Tuning a minibinder against a Panacea domain

The target was a Mycoplasmatota protein containing an antitoxin SocA-like Panacea domain. Its binding site combined aromatic and other nonpolar side chains with a few positive charges, spread over helices and loops.

Target sequence: MEGINITNFLKYLFAYYYIDTGEREVYRTWVQKILWFTHWKFYRMYQIPFFSENFQSYKYGPISWTVLQTQFFGIESFKNSQYNIDEILDFHQNNLVDEFKNRLKEDFLNDFNEDFGETFDENQIKGDLDLRWSCFVFVFEKLKKFRPKDLINLSHSQKSFKIAAKNPHSKVIFNETILDDEEISILES

Starting minibinder, 65 residues: MTKEERIETKEEIKQLFRELLGYVVFGRELREIGEEDVGLTKEDIEEMKEKIKRIEELIEELERS

The predicted pose of the binder on its target:
Amino acid sequence: MEGINITNFLKYLFAYYYIDTGEREVYRTWVQKILWFTHWKFYRMYQIPFFSENFQSYKYGPISWTVLQTQFFGIESFKNSQYNIDEILDFHQNNLVDEFKNRLKEDFLNDFNEDFGETFDENQIKGDLDLRWSCFVFVFEKLKKFRPKDLINLSHSQKSFKIAAKNPHSKVIFNETILDDEEISILES
Amino acid sequence: MTKEERIETKEEIKQLFRELLGYVVFGRELREIGEEDVGLTKEDIEEMKEKIKRIEELIEELERS
């Protein structure tokens, strides 16, 4: 199975954040870490990249430069998505959070079918996407109350990050180095 | 300077600019949310100055080649 498009995934992260918290603002630093730990957790579980590109080591932890350059952040990104901000607010205010989260999952399962090669049938693709969604939700729910600073510090302690940070030729965090990272107890499944 | 070396120099310049942008985006954000001990620290400012100086040196190398 191949990785999914990180930029297209952002709209689901922002919508999920908004329906879950009722907050329109989301910190760019926090977003980068949720994406990283989702990618990290998924690769440890399945040895399959969650996203189609690698993260790079940086002073503020693992980062996707693609995400930074696309400027999909917060309320502005939400306005450019297929989801209506007022509709999500209505679901949140009427305690229909789980209903909207289920809608997001279904939209995710249907949206990324084209990210996979021709050798995979629809059932294999949906099964893979279901595992990715479950991993994302798990990581989101476990880490959502942590400060960006805490997540940065956590990522700095990882061997995969340190290897990339010390590499004179590339700051890319290669997926295989994730397998040698120590367990993170809150992210154990 | 070889064609490969010019390409490598230009790629290093690009990376330094991305890193500088990160201080503005992430460092500023951390400072604004009260995490001043990690965002735009005195050390960060010195690192930004060093990266700017490095970019100048790399541009001069391209100019000379």

The binder's first helix lay across the target's Y58, Y60, W65 and L68. The loop after it met the target's K149, and the second helix reached the target's K59. All structures and outcomes here were computed, with each change judged by a prediction model's rating of the interface. Every step altered the best binder so far, called the parent sequence.

Step 1, G22V+F26H, gave a better predicted binder and became the parent sequence. Glycine had hardly reached the target's Y58 and Y60, whereas valine rested against both rings, plausibly filling a gap. Histidine gave up the phenylalanine's contacts with the target's Y58 and I63 but formed a hydrogen bond to its T29.

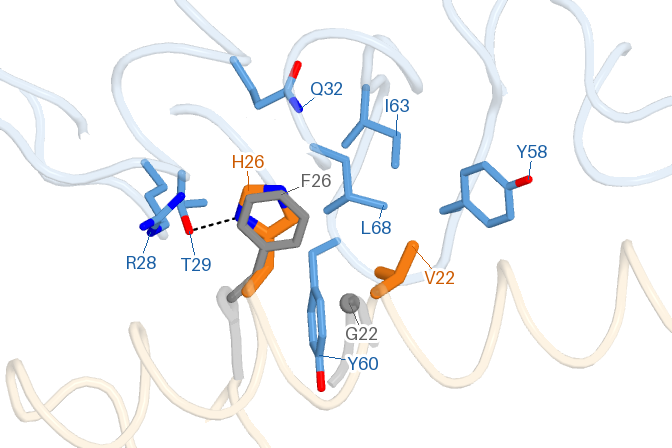
G22V and F26H near the target's T29, Y58 and Y60, with old side chains gray, new ones orange and target residues blue. In every panel, a dashed line is a polar contact in that particular model; the text follows the consensus of the predictions, so the two can differ.

In step 2, H26F+E63K left predicted binding about the same, and the parent sequence stayed. Phenylalanine traded the hydrogen bond for contact with the target's I63, while binder position 63 lay off the interface. Either ring seemed to suit position 26, which suggests that valine drove the earlier gain.

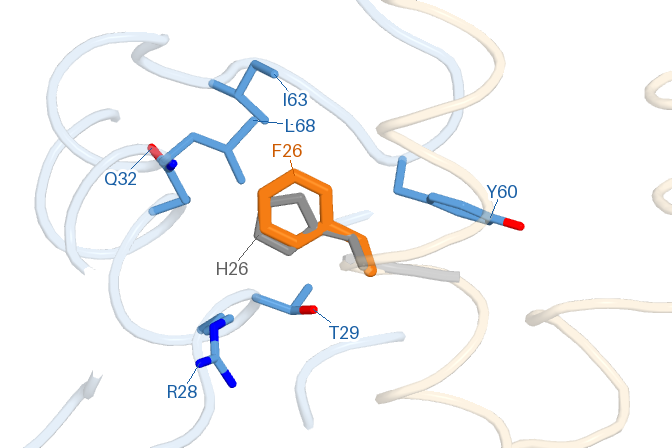
H26F among the target's R28, T29, Q32, Y60, I63 and L68.

The calculation favored step 3, Q15N+L21V+H26F, and it was carried forward. The shorter asparagine kept glutamine's hydrogen bond to the target's Y58, added one to its P168 backbone and touched its K171. The binder's E8 and E11 also met the target's H169. V21 held the target's W65 but let go of L68. With the ring swap previously neutral, the wider reach along the target's loop is a plausible explanation.

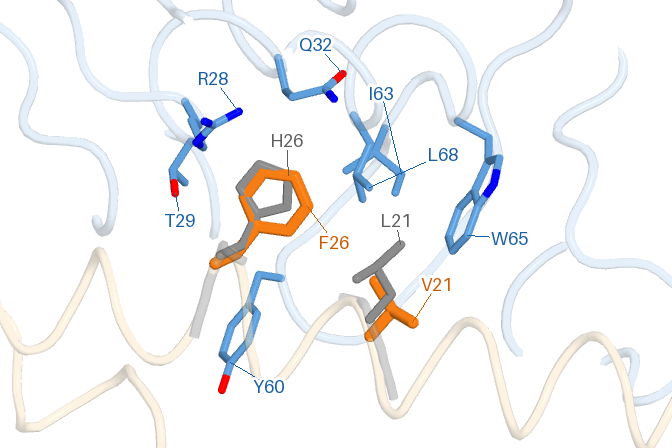
H26F and L21V with the target's Y60, I63, W65 and L68.

E12A+F26D+E29S, step 4, was predicted to weaken binding and was dropped. Aspartate kept only the target's Y60 from the pocket that had surrounded phenylalanine, and a small charged group is probably a poor filler there. Serine lost glutamate's hydrogen bonds to the target's R28 and T29, and alanine no longer reached its P168.

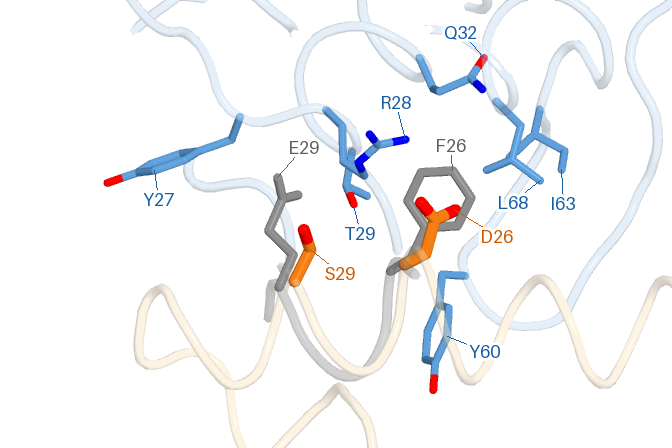
F26D and E29S beside the target's Y27, R28, T29 and Y60.

Step 5 introduced E11S+R18L+L30M and was inferior by the score. Leucine still lay against the target's Y58 and W65 but could not make arginine's hydrogen bond to Q56, a possible cause. S11 stayed on the target's H169, and M30 kept leucine's contacts while adding the target's K149. The parent sequence was retained.

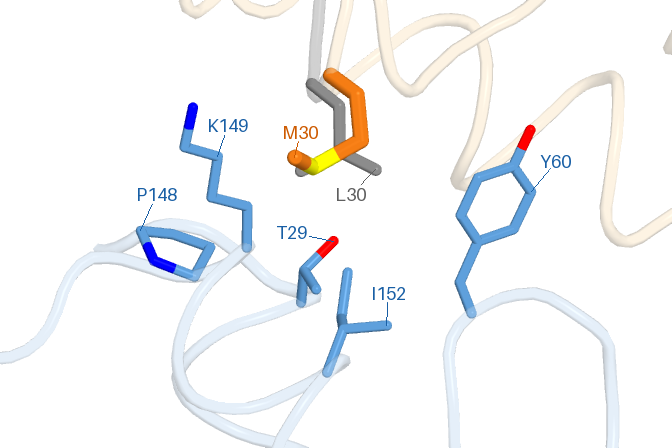
L30M near the target's Y60, K149 and I152.

N15S+V22Y+L30F made step 6 a much poorer predicted binder, and it was discarded. Serine lost asparagine's hydrogen bonds, and F30 lost leucine's contact with the target's I152. Y22 extended to the target's I63 and L68, but the binder's R18 came away from the target's Q56 and Y58. The larger rings may have shifted the helix.

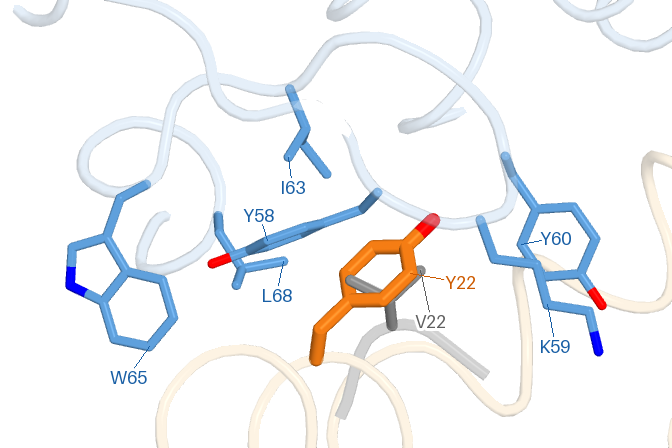
V22Y with the target's Y58, Y60, I63 and L68.

For step 7, R18Y+E35K, the predicted effect was strongly negative, so neither substitution was kept. Tyrosine preserved contact with the target's Y58 and W65 without bonding to Q56. The binder's E35 had touched the target's P148 and bonded to its K149 backbone. Lysine did neither, perhaps repelled by the positive charge there.

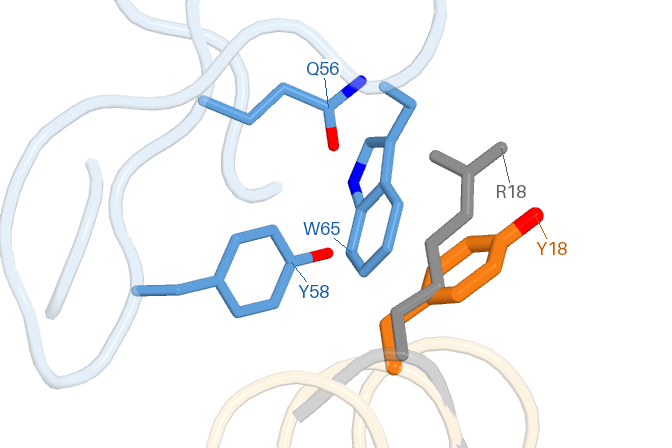
R18Y beside the target's Q56, Y58 and W65.

Step 8, N15Y+V25I, was disfavored by the calculation and set aside. Tyrosine touched the target's Y58 and K171 but lacked asparagine's hydrogen bonds, and the binder's E8 and E11 left the target's H169. Isoleucine gained the target's L68, which apparently did not compensate.

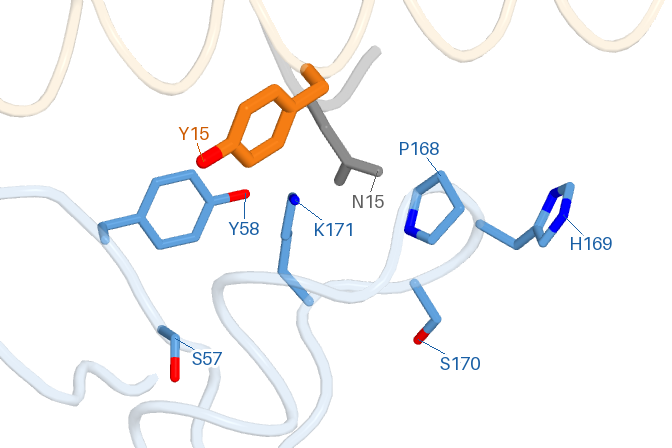
N15Y near the target's Y58, P168, H169 and K171.

With R18V+F26V+L40F in step 9, predicted binding weakened sharply, and the parent sequence stood. V18 could not bond to the target's Q56. V26 reached only the target's T29 and Y60, probably leaving the pocket underfilled. Position 40 kept its hydrogen bond to the target's Y60, made through the binder's backbone.

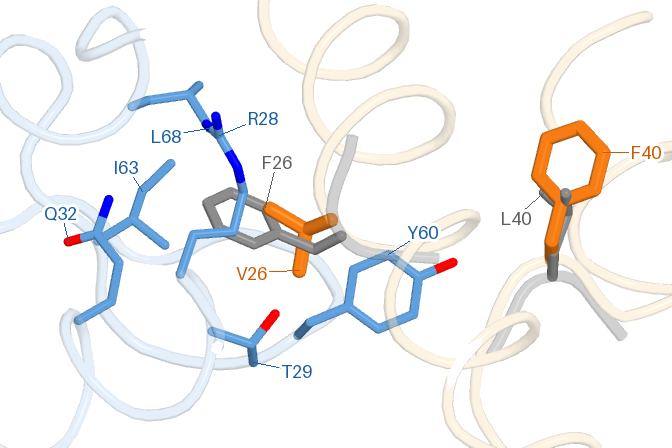
F26V and L40F with the target's R28, T29, Y60, I63 and L68.

Step 10, N15Q+V22G+E36P, was far inferior by the score and was also left behind. It undid two earlier substitutions: glutamine lost the link to the target's P168, and glycine withdrew from its Y58 and Y60. Position 36 had no lasting target contact either way, though proline could have altered the binder's loop.

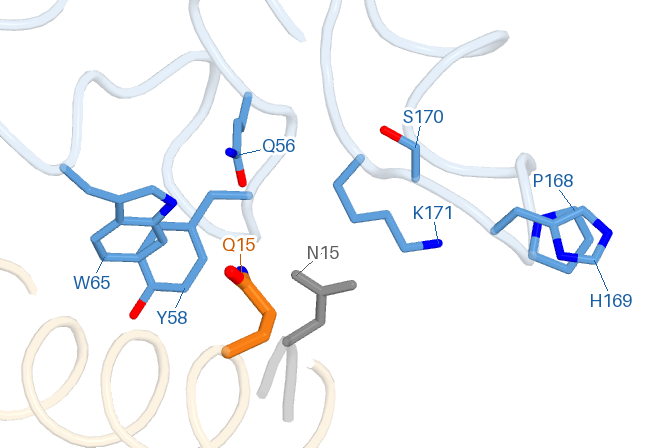
N15Q near the target's Q56, Y58, W65 and P168.

The calculation strongly disfavored step 11, F26L+E29Y+D37N, which was not adopted. Leucine retained only the target's Y60 and L68, and tyrosine leaned on its R28 without glutamate's hydrogen bonds. Neutral N37 gave up the salt bridge to the target's K149. Any of these losses could have contributed.

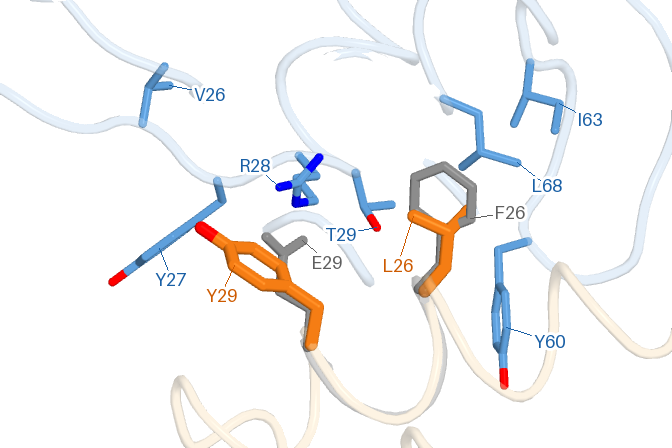
F26L and E29Y beside the target's R28, T29, Y60 and L68.

E12D+V22S, step 12, had essentially no predicted effect and did not replace the parent sequence. Aspartate exchanged contact with the target's P168 for a hydrogen bond to its H169. Serine kept the target's Y58 but lost Y60. Either a small side chain sufficed at position 22 or the new bond offset the loss.

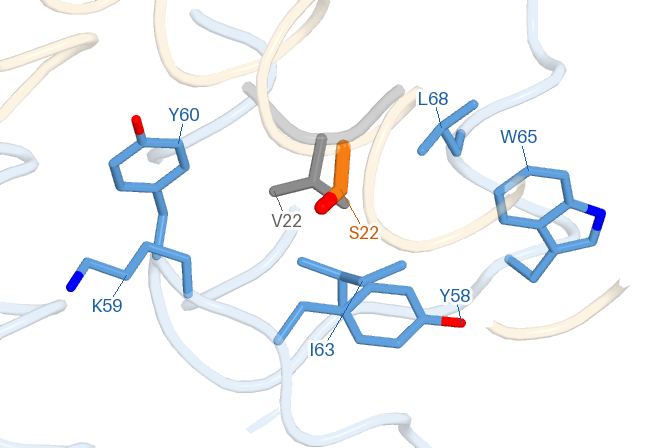
V22S with the target's Y58 and Y60.

Step 13, E11K+F26H+V38A, scored level with the parent sequence, which remained in place. Lysine still touched the target's H169 despite the charge reversal, and alanine still touched its K149. Histidine covered less of the pocket but again bonded to the target's T29, consistent with the two rings being comparable.

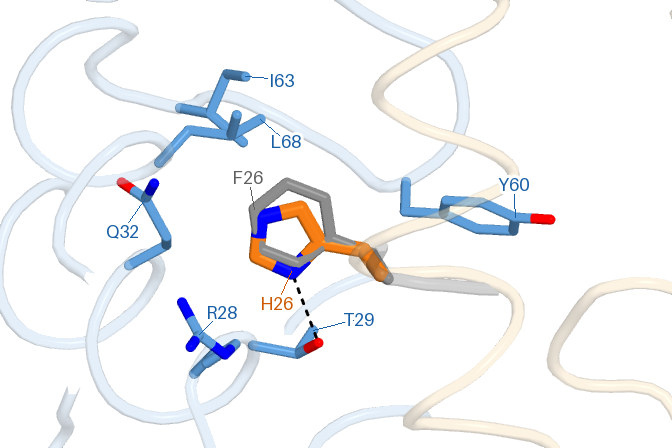
F26H among the target's R28, T29, Q32 and Y60.

In step 14, E12I+E19V+G27N produced a far poorer predicted binder and was rejected. Valine stayed against the target's Y58 but lost glutamate's contact with K59, including a hydrogen bond to that residue's backbone. Isoleucine left the target's P168, and position 27 still only grazed its Y60. Losing the two glutamates' contacts may have loosened the helix.

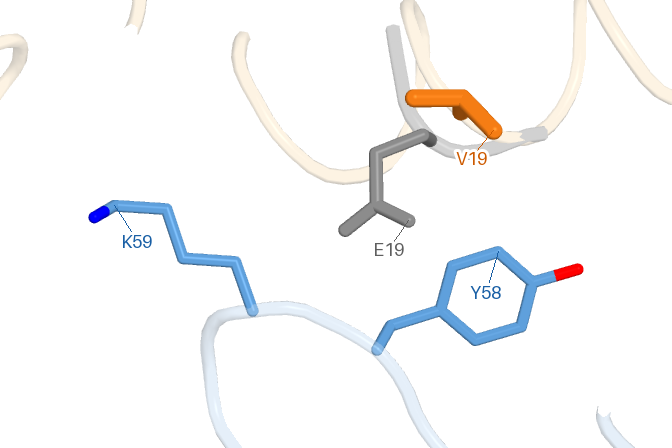
E19V beside the target's Y58 and K59.

Step 15, E8L+R18E+E29D, was predicted to weaken binding greatly and went no further. L8 preserved the contacts with the target's H169, while E18 bonded to the target's Y58 in place of Q56. D29 formed a salt bridge with the target's R28 but lost the hydrogen bonds to the R28 and T29 backbone. Aspartate was probably too short to reach them.

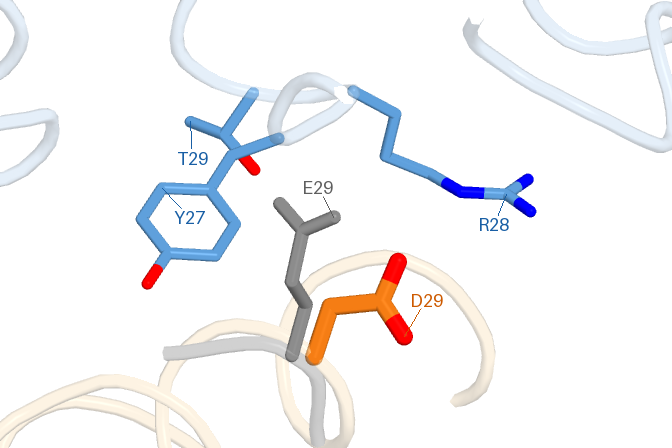
E29D with the target's Y27, R28 and T29.

The predicted effect of step 16, R18K+E29S+V38A, was large and negative, leaving the parent sequence unchanged. Lysine conserved arginine's charge but not its bond to the target's Q56, and neither S29 nor A38 held a lasting contact. Since V38A had been tolerated in step 13, the other two substitutions are likelier causes.

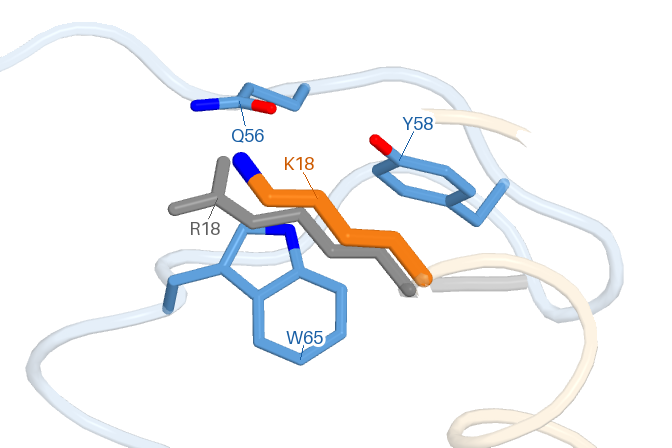
R18K beside the target's Q56, Y58 and W65.

E12D+R18E+E29Q, step 17, was heavily disfavored by the calculation and not retained. D12 bonded to the target's H169, as in the neutral step 12, and E18 again missed its Q56. Glutamine kept the hydrogen bonds to the target's R28 and T29 backbone, but lost glutamate's charge and its bond to the T29 side chain. Positions 18 and 29 could both have been responsible.

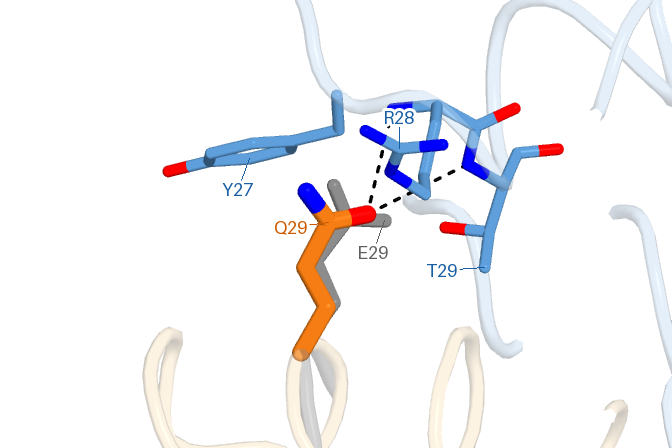
E29Q with the target's Y27, R28 and T29.

Step 18, K3E+E35D+D44E, was superior by the score and became the parent sequence. D35 gave up glutamate's bond to the target's K149 backbone but formed a salt bridge with its R147. E44 lost aspartate's salt bridge to the target's K59, yet lay against both K59 and Y60 and kept the hydrogen bond to Y60. Position 3 stayed off the interface. The new charge pair may have helped, although no substitution was tested alone.

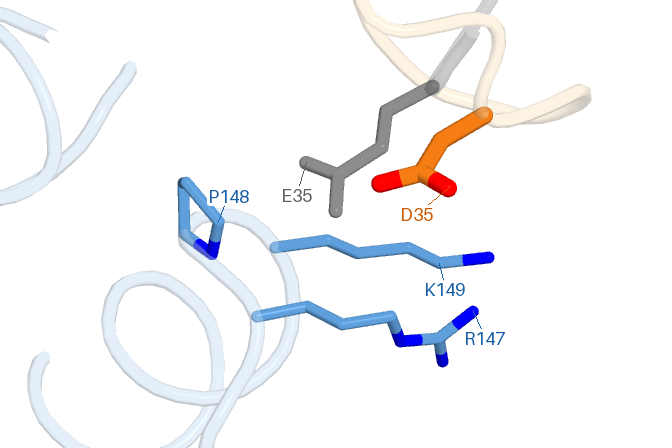
E35D near the target's R147, P148 and K149.

That design was the best overall and a far better predicted binder than the start, with a confidently modelled interface. It carried K3E+Q15N+L21V+G22V+E35D+D44E.

Final sequence: MTEEERIETKEEIKNLFRELVVYVVFGRELREIGDEDVGLTKEEIEEMKEKIKRIEELIEELERS

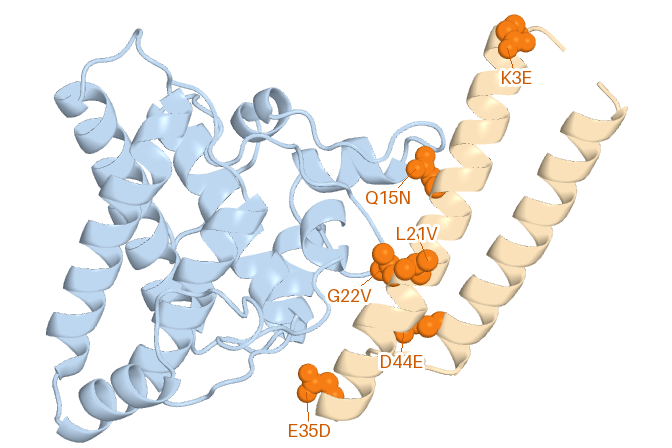
The final complex, with the target pale blue, the binder pale orange and side chains that differ from the start as orange spheres.

For this target, the predictions favor a helix with compact side chains, such as V21 and V22, against the target's W65, Y58 and Y60. Binder position 26 wants a ring, phenylalanine or histidine, in the pocket lined by the target's R28, T29, Y60, I63 and L68. Designs with aspartate, valine or leucine there fared worse, as did those with glycine or tyrosine at 22.

Around that core, the predictions favor particular hydrogen bonds: binder N15 to the target's Y58 and P168, R18 to its Q56, E19 to its K59, and E29 to its R28 and T29. Every design that replaced the binder's R18 or E29 was a poorer predicted binder, even with conservative choices, though always alongside other substitutions. At the edges, the calculation favors acidic residues, with the binder's D35 and D37 facing the target's R147 and K149, and E44 and E47 near its K59 and Y60. Lysine at binder position 35 and loss of the charge at 37 appeared only in much poorer predicted binders and are best avoided.